# Antibody mutations at the surface of SRP19

The target was the signal recognition particle 19 kDa protein (SRP19) of Methanosphaera stadtmanae: MKTIIWPTYINSEHSRGEGRKLSLEESVEEPKIREISQSLKKLKIQYVVEHNKSYPGSWWEKSGRVVVEQEDMTKLELLRAIAKNIKNSRNN

The starting binder was an antibody Fv: VH: QVQLVQSGAEVKKPGASVKVSCKGSGYKFTSYFIHWVRQAPGQRLEWIGEINPAKGETKYNQKFKGRVTLTVDISASTAYMELSSLRSEDTAVYYCAREKPLYGLDIWGQGTLVTVSS VL: DVVMTQSPLSLPVTPGEPASISCRSSQSLLSDFGVDLLNWYLQKPGQSPQLLIYGASDRASGVPDRFSGSGSGTDFTLKISRVEAEDVGVYYCMQDLEDPYTFGQGTKVEIK

Binder residues are marked HC (heavy chain) or LC (light chain), and unmarked residues belong to the target. Numbering runs sequentially along each chain.

The site centred on the target's Lys44, a loop residue surrounded by HC Phe33, HC Glu50, HC Glu99 and LC Tyr101. The heavy chain also reached Gln46 and an acidic stretch from Glu69 to Asp72, while CDR-L1 lay against a helical surface bearing Lys42, Leu43, Ala81, Asn85 and Asn88. Every structure, gain, loss and tie below was computed rather than measured.

Trial 1. HC F33D, HC N52H and LC Y101Q together gave a large predicted loss against the starting design. The two original aromatics had met Lys44, and HC Asn52 had hydrogen-bonded to Gln46. The variant could not be placed reliably, so its contacts offered no explanation.

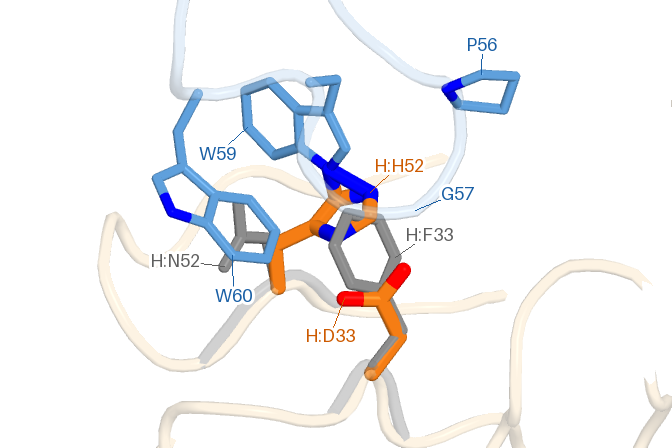
HC N52H and HC F33D, with the old binder overlaid on the new pose, showing old side chains in gray, new ones in orange and target Pro56, Trp59 and Trp60 in blue. Here and below, any dashes link polar atoms that lie close in one sampled model; the discussion ignores those that don't recur across predictions.

Trial 2. With HC E99G and HC P101W in CDR-H3, the design scored far below the running best. The glutamate had formed a salt bridge with Lys44, and the proline had rested against Leu43 and Ile45. No dependable pose emerged, though adding glycine while removing proline may have loosened the loop.

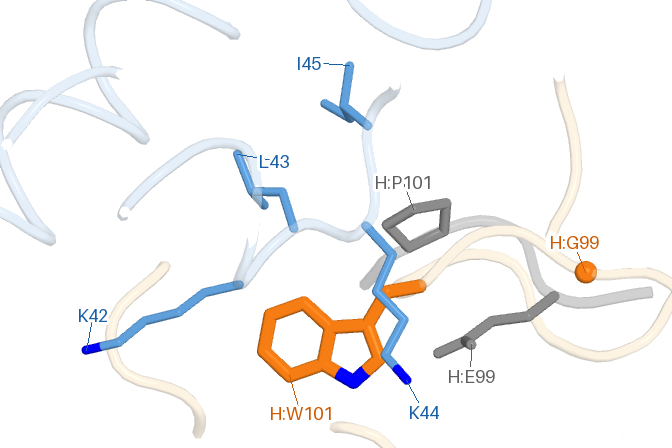
HC P101W and HC E99G with target Lys42, Leu43, Lys44 and Ile45.

Trial 3. HC P101S and LC Y101W left the prediction essentially unchanged. Serine kept the proline's contact with Ile45 and hydrogen-bonded to the Leu43 backbone. In CDR-L3, tryptophan only grazed Lys44, where tyrosine had made a hydrogen bond. The effects may have been small or may have cancelled.

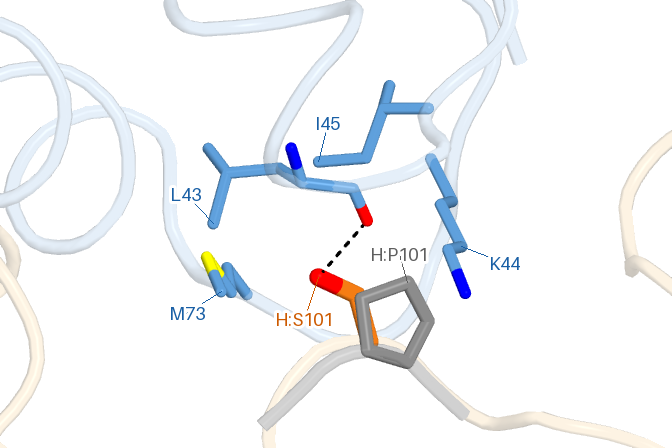
HC P101S with target Leu43, Lys44, Ile45 and Met73.

Trial 4. The combination of HC H35E, HC N52Q and HC K100R underperformed badly in silico. Glutamate formed a salt bridge with Lys44, which histidine had hardly reached, while glutamine and arginine preserved the bonds to Gln46 and Asp72. HC Thr30 lost its backbone hydrogen bond to Gln46, but the contacts did not explain so large a drop.

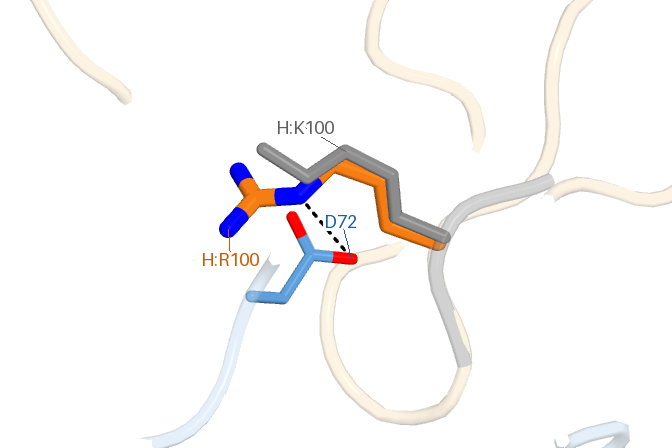
HC K100R with target Asp72.

Trial 5. HC H35D and LC F33Y made the modelled interaction much weaker. Tyrosine retained the phenylalanine's packing and added a hydrogen bond to the Ser39 backbone. Aspartate found no stable target partner, and HC Lys59 came near the similarly charged Lys44. Together with trial 4, this suggested that HC position 35 tolerated acids poorly, although neither trial isolated it.

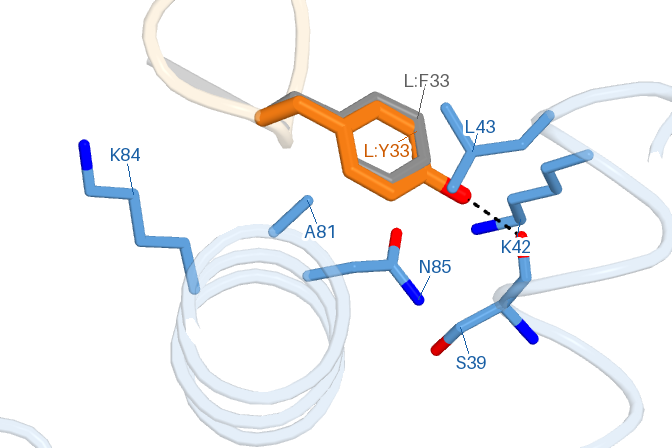
LC F33Y with target Ser39, Lys42, Leu43, Ala81 and Asn85.

Trial 6. Combining HC A54W, HC P101M and LC F33D brought a steep predicted loss. The complex was too uncertain to read. LC Phe33 had covered a patch including Leu43 and Ala81, where a charge would plausibly be unwelcome, and tryptophan may have crowded the alanine's spot beside Gln46.

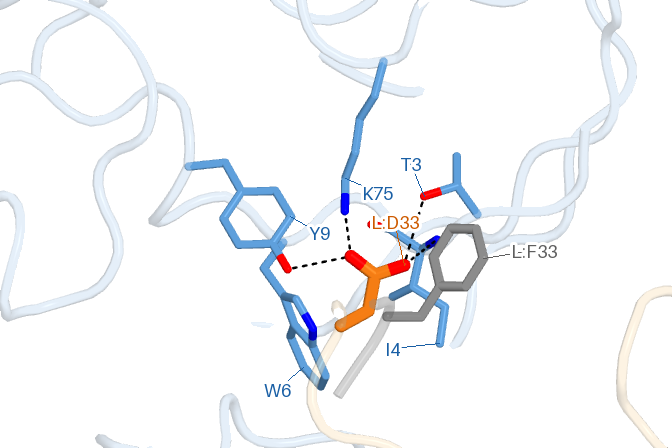
LC F33D with target Thr3, Ile4, Trp6, Tyr9 and Lys75, the old binder overlaid on the new pose.

Trial 7. A variant carrying HC K28R, HC F33Q, HC N52Q and HC L102W scored far below the running best. The original residues, spread over all three heavy-chain CDRs, had touched Glu69, Lys44, Gln46 and Leu43, respectively. Without a trustworthy pose, the cause stayed open.

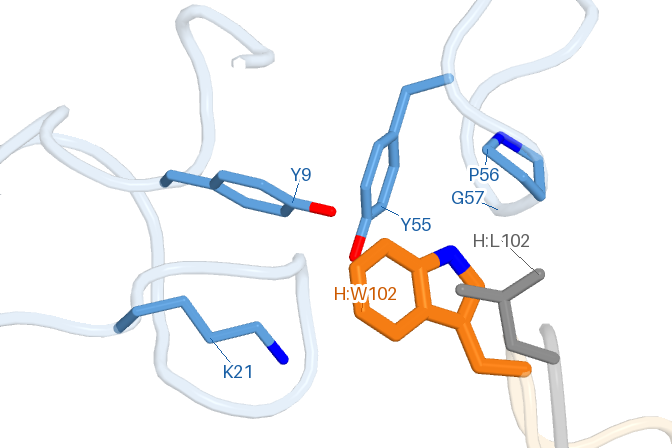
HC L102W with target Tyr9, Lys21, Tyr55 and Pro56, the old binder overlaid on the new pose.

Trial 8. HC K28N and HC A54S weakened the modelled interaction. In CDR-H1, the lysine's salt bridge to Glu69 became a neutral hydrogen bond, while serine sat against Gln46 as alanine had. Either the altered Glu69 contact or the added polarity beside Gln46 could have been responsible.

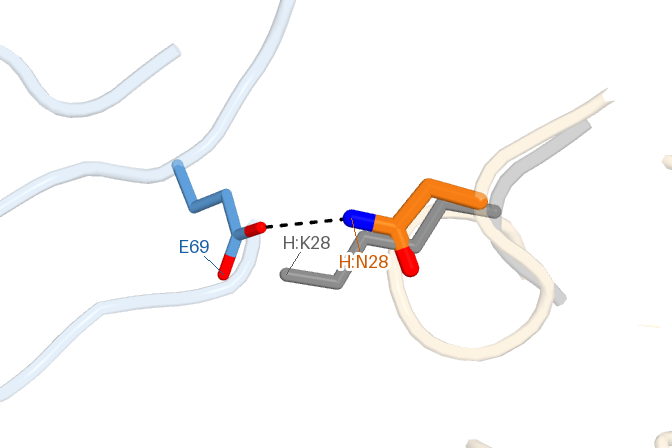
HC K28N with target Glu69.

Trial 9. HC F33Y, HC N52Q, LC D32S and LC S57T produced a predicted loss. Tyrosine still lay against Lys44, and LC position 57 stayed off the target. LC Ser32 replaced a salt bridge to Lys42 with hydrogen bonds to Lys42 and Asn85. A likely cost lay at Gln46, which HC Gln52 scarcely reached and which lost its contacts with HC Thr30 and HC Ala54.

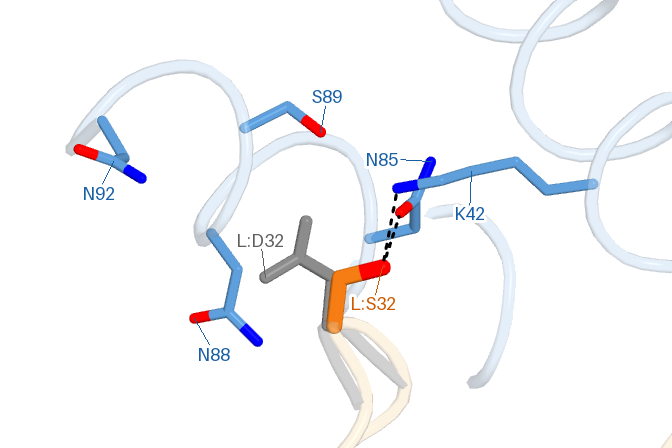
LC D32S with target Lys42, Asn85 and Asn88.

Trial 10. With HC N52S, HC A54S and LC D32H, the design underperformed in silico. In CDR-H2, the shorter HC Ser52 let go of Gln46, and HC Ser54 supplied a hydrogen bond instead. Histidine gave up the salt bridge but hydrogen-bonded to Lys42, Ser89 and Asn92. These exchanges revealed no clear culprit.

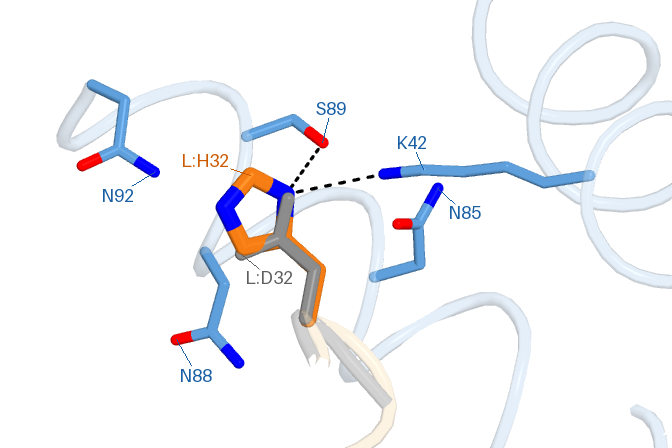
LC D32H with target Lys42, Asn85, Asn88, Ser89 and Asn92.

Trial 11. HC Y32R paired with LC Y101D scored level with the running best. Arginine turned the tyrosine's hydrogen bond to Asp72 into a salt bridge, but HC Lys100 lost its own, so one cation seemingly just replaced another. LC Asp101 dropped the hydrogen bond to Lys44 and made no lasting contact despite its opposite charge.

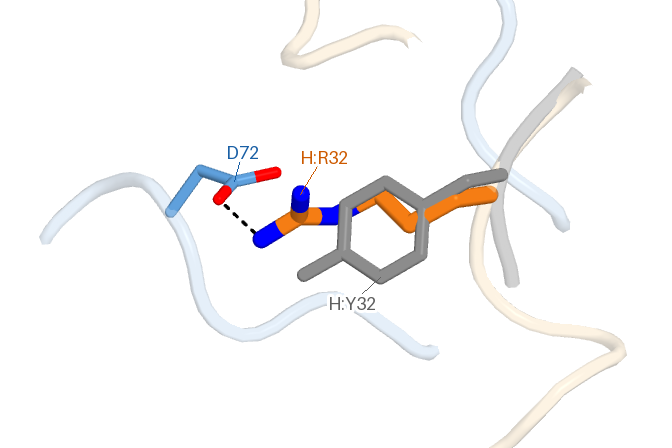
HC Y32R with target Asp72.

Trial 12. HC K100Y and LC G34Y led to a large predicted loss. HC Tyr100 bonded to the Asp72 backbone but could not pair with its charge as lysine had. LC Tyr34 leaned on Lys84, which glycine had only brushed. The missing salt bridge, or strain from replacing a loop glycine, may have outweighed these additions.

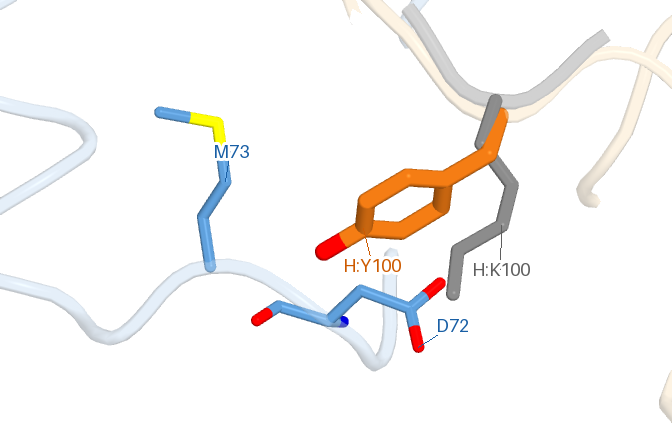
HC K100Y with target Asp72 and Met73.

Trial 13. After HC Y32E and HC K55W, the modelled interaction became far weaker. The tyrosine had hydrogen-bonded to Asp72, whereas the lysine had merely skimmed Gln46 and Tyr47. The new pose was unreliable, leaving repulsion between glutamate and Asp72 as a reasonable guess.

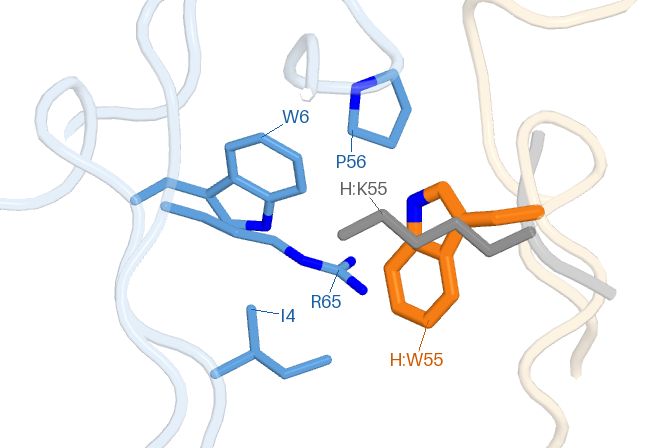
HC K55W with target Ile4, Trp6, Pro56 and Arg65, the old binder overlaid on the new pose.

Trial 14. HC E99Q and LC D32S gave a predicted gain, replacing the starting design as the running best. Both traded salt bridges for hydrogen bonds: glutamine to Lys44, and serine to Lys42 and Asn85. HC Pro101 also settled against Asp72. Neutral groups cost less to strip of water, which may have helped, but the serine had also appeared in trial 9's loss and could not be credited alone.

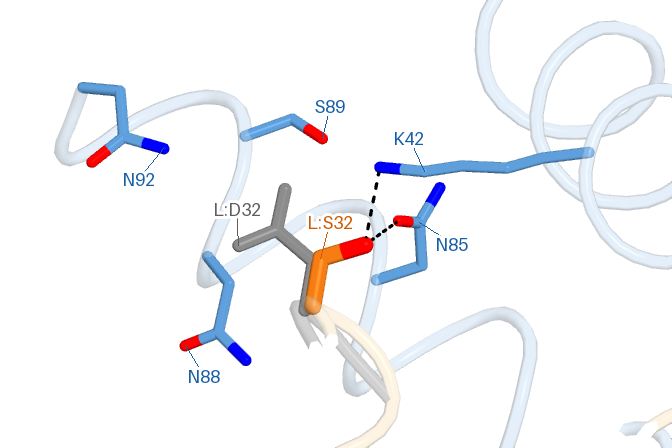
LC D32S with target Lys42, Asn85, Asn88, Ser89 and Asn92.

Trial 15. Adding HC K28T, HC N52Q and LC D96S, the next variant scored slightly above the running best and was carried forward. Threonine hydrogen-bonded to Glu71 in place of the lysine's bridge to Glu69, while HC Ser31 and HC Tyr32 gained packing along that stretch. HC Gln52 touched Gln46 without the asparagine's hydrogen bond, and LC position 96 remained out of contact. HC Thr30, HC Tyr32 and HC Gln99 also lost hydrogen bonds, perhaps limiting the gain.

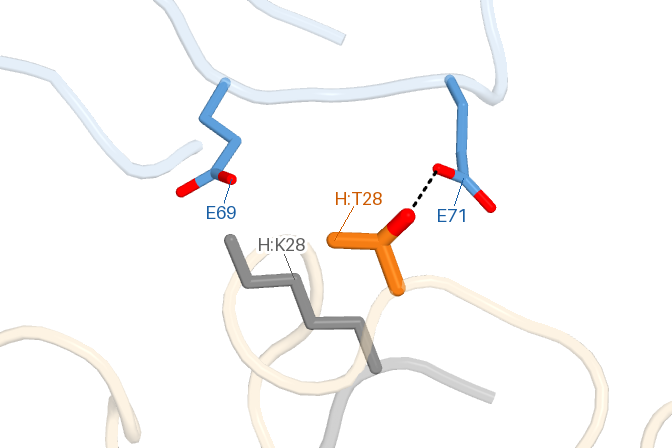
HC K28T with target Glu69 and Glu71.

Trial 16. HC S31L, HC Q52N, HC K100R and LC S32T narrowly outperformed the running best in silico, and all were kept. Leucine extended the serine's packing from Glu69 to Glu71, although HC Thr28 lost a hydrogen bond there. The restored asparagine bonded to Gln46 again, and the bonds from HC Thr30 and HC Tyr32 returned. Arginine maintained the Asp72 salt bridge, while LC Thr32 kept the serine's bonds and added packing against Asn88, plausibly through its extra methyl group.

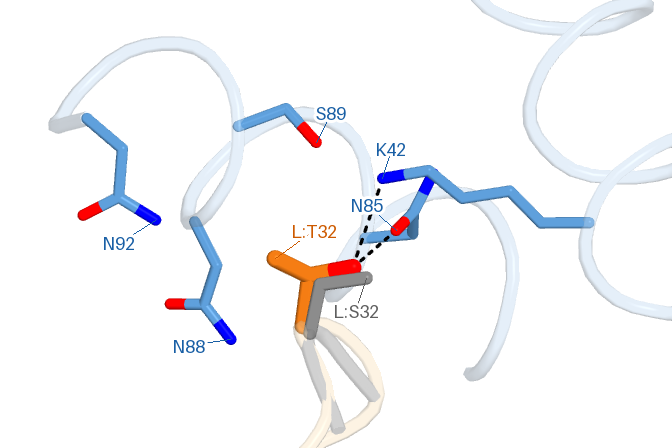
LC S32T with target Lys42, Asn85 and Asn88.

Trial 17. HC L31E, HC F33W and HC Q99L resulted in a predicted loss. Glutamate bonded to the Glu71 backbone but, unlike leucine, brought a probably repulsive charge near Glu71 and Asp72. HC Trp33 and HC Leu99 both still rested against Lys44, though LC Tyr101 lost its hydrogen bond to that lysine.

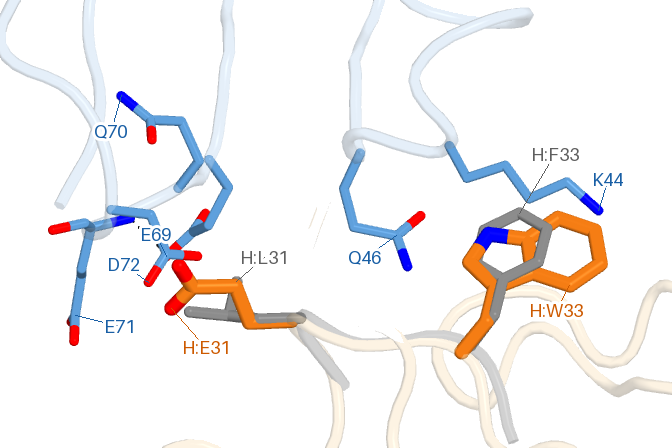
HC L31E and HC F33W with target Lys44, Gln46 and Glu69 through Asp72.

Trial 18. With HC Y32V, HC P101F, LC T32N and LC Y101E, the design scored below the running best. Phenylalanine reached beyond the proline's contacts to Leu43 and Met73. However, replacing the tyrosines removed hydrogen bonds to Asp72 and Lys44, and asparagine bonded to Ser89 instead of Lys42. HC Lys59 also approached Lys44, and the broader packing apparently could not compensate.

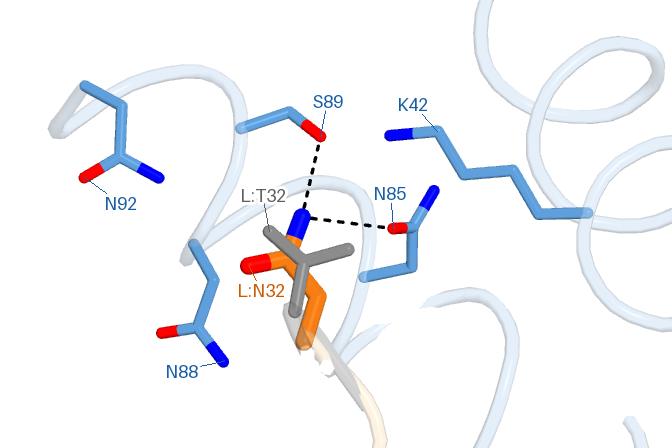
LC T32N with target Lys42, Asn85, Asn88 and Ser89.

The overall best was the design from trial 16: VH: QVQLVQSGAEVKKPGASVKVSCKGSGYTFTLYFIHWVRQAPGQRLEWIGEINPAKGETKYNQKFKGRVTLTVDISASTAYMELSSLRSEDTAVYYCARQRPLYGLDIWGQGTLVTVSS VL: DVVMTQSPLSLPVTPGEPASISCRSSQSLLSTFGVDLLNWYLQKPGQSPQLLIYGASDRASGVPDRFSGSGSGTDFTLKISRVEAEDVGVYYCMQSLEDPYTFGQGTKVEIK

It scored far above the start in silico and differed from it by HC K28T, HC S31L, HC E99Q, HC K100R, LC D32T and LC D96S.

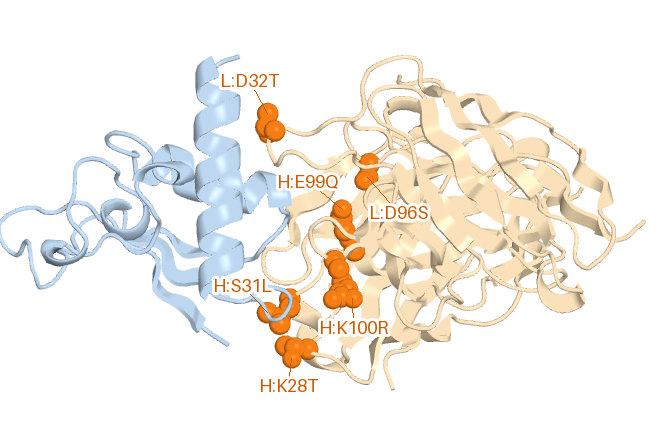
The final complex, with the target in pale blue, the binder in pale orange and side chains that differ from the start as orange spheres.

The predictions favored surrounding Lys44 with an aromatic ring at HC Phe33, an acid at HC Glu50, and neutral polar partners at HC Gln99 and LC Tyr101. On the helical surface, they favored a small hydroxyl side chain at LC position 32 beside hydrophobic LC Phe33, with HC Pro101 and HC Leu102 covering nearby Ile45, Leu43 and Met73. Gln46 was held by HC Asn52, the small HC Ala54 and the HC Thr30 backbone. The acidic stretch suited leucine at HC position 31, tyrosine at HC position 32 and a cation at HC position 100.

The predictions argued against acids at HC positions 31, 32 and 35, against removing the ring at position 33 of either chain, and against leaving Asp72 without a positive partner. Because every trial combined mutations, these preferences remain inferences. Overall, the modelled site favored preserved packing and well-placed hydrogen bonds over simply adding salt bridges or bulk.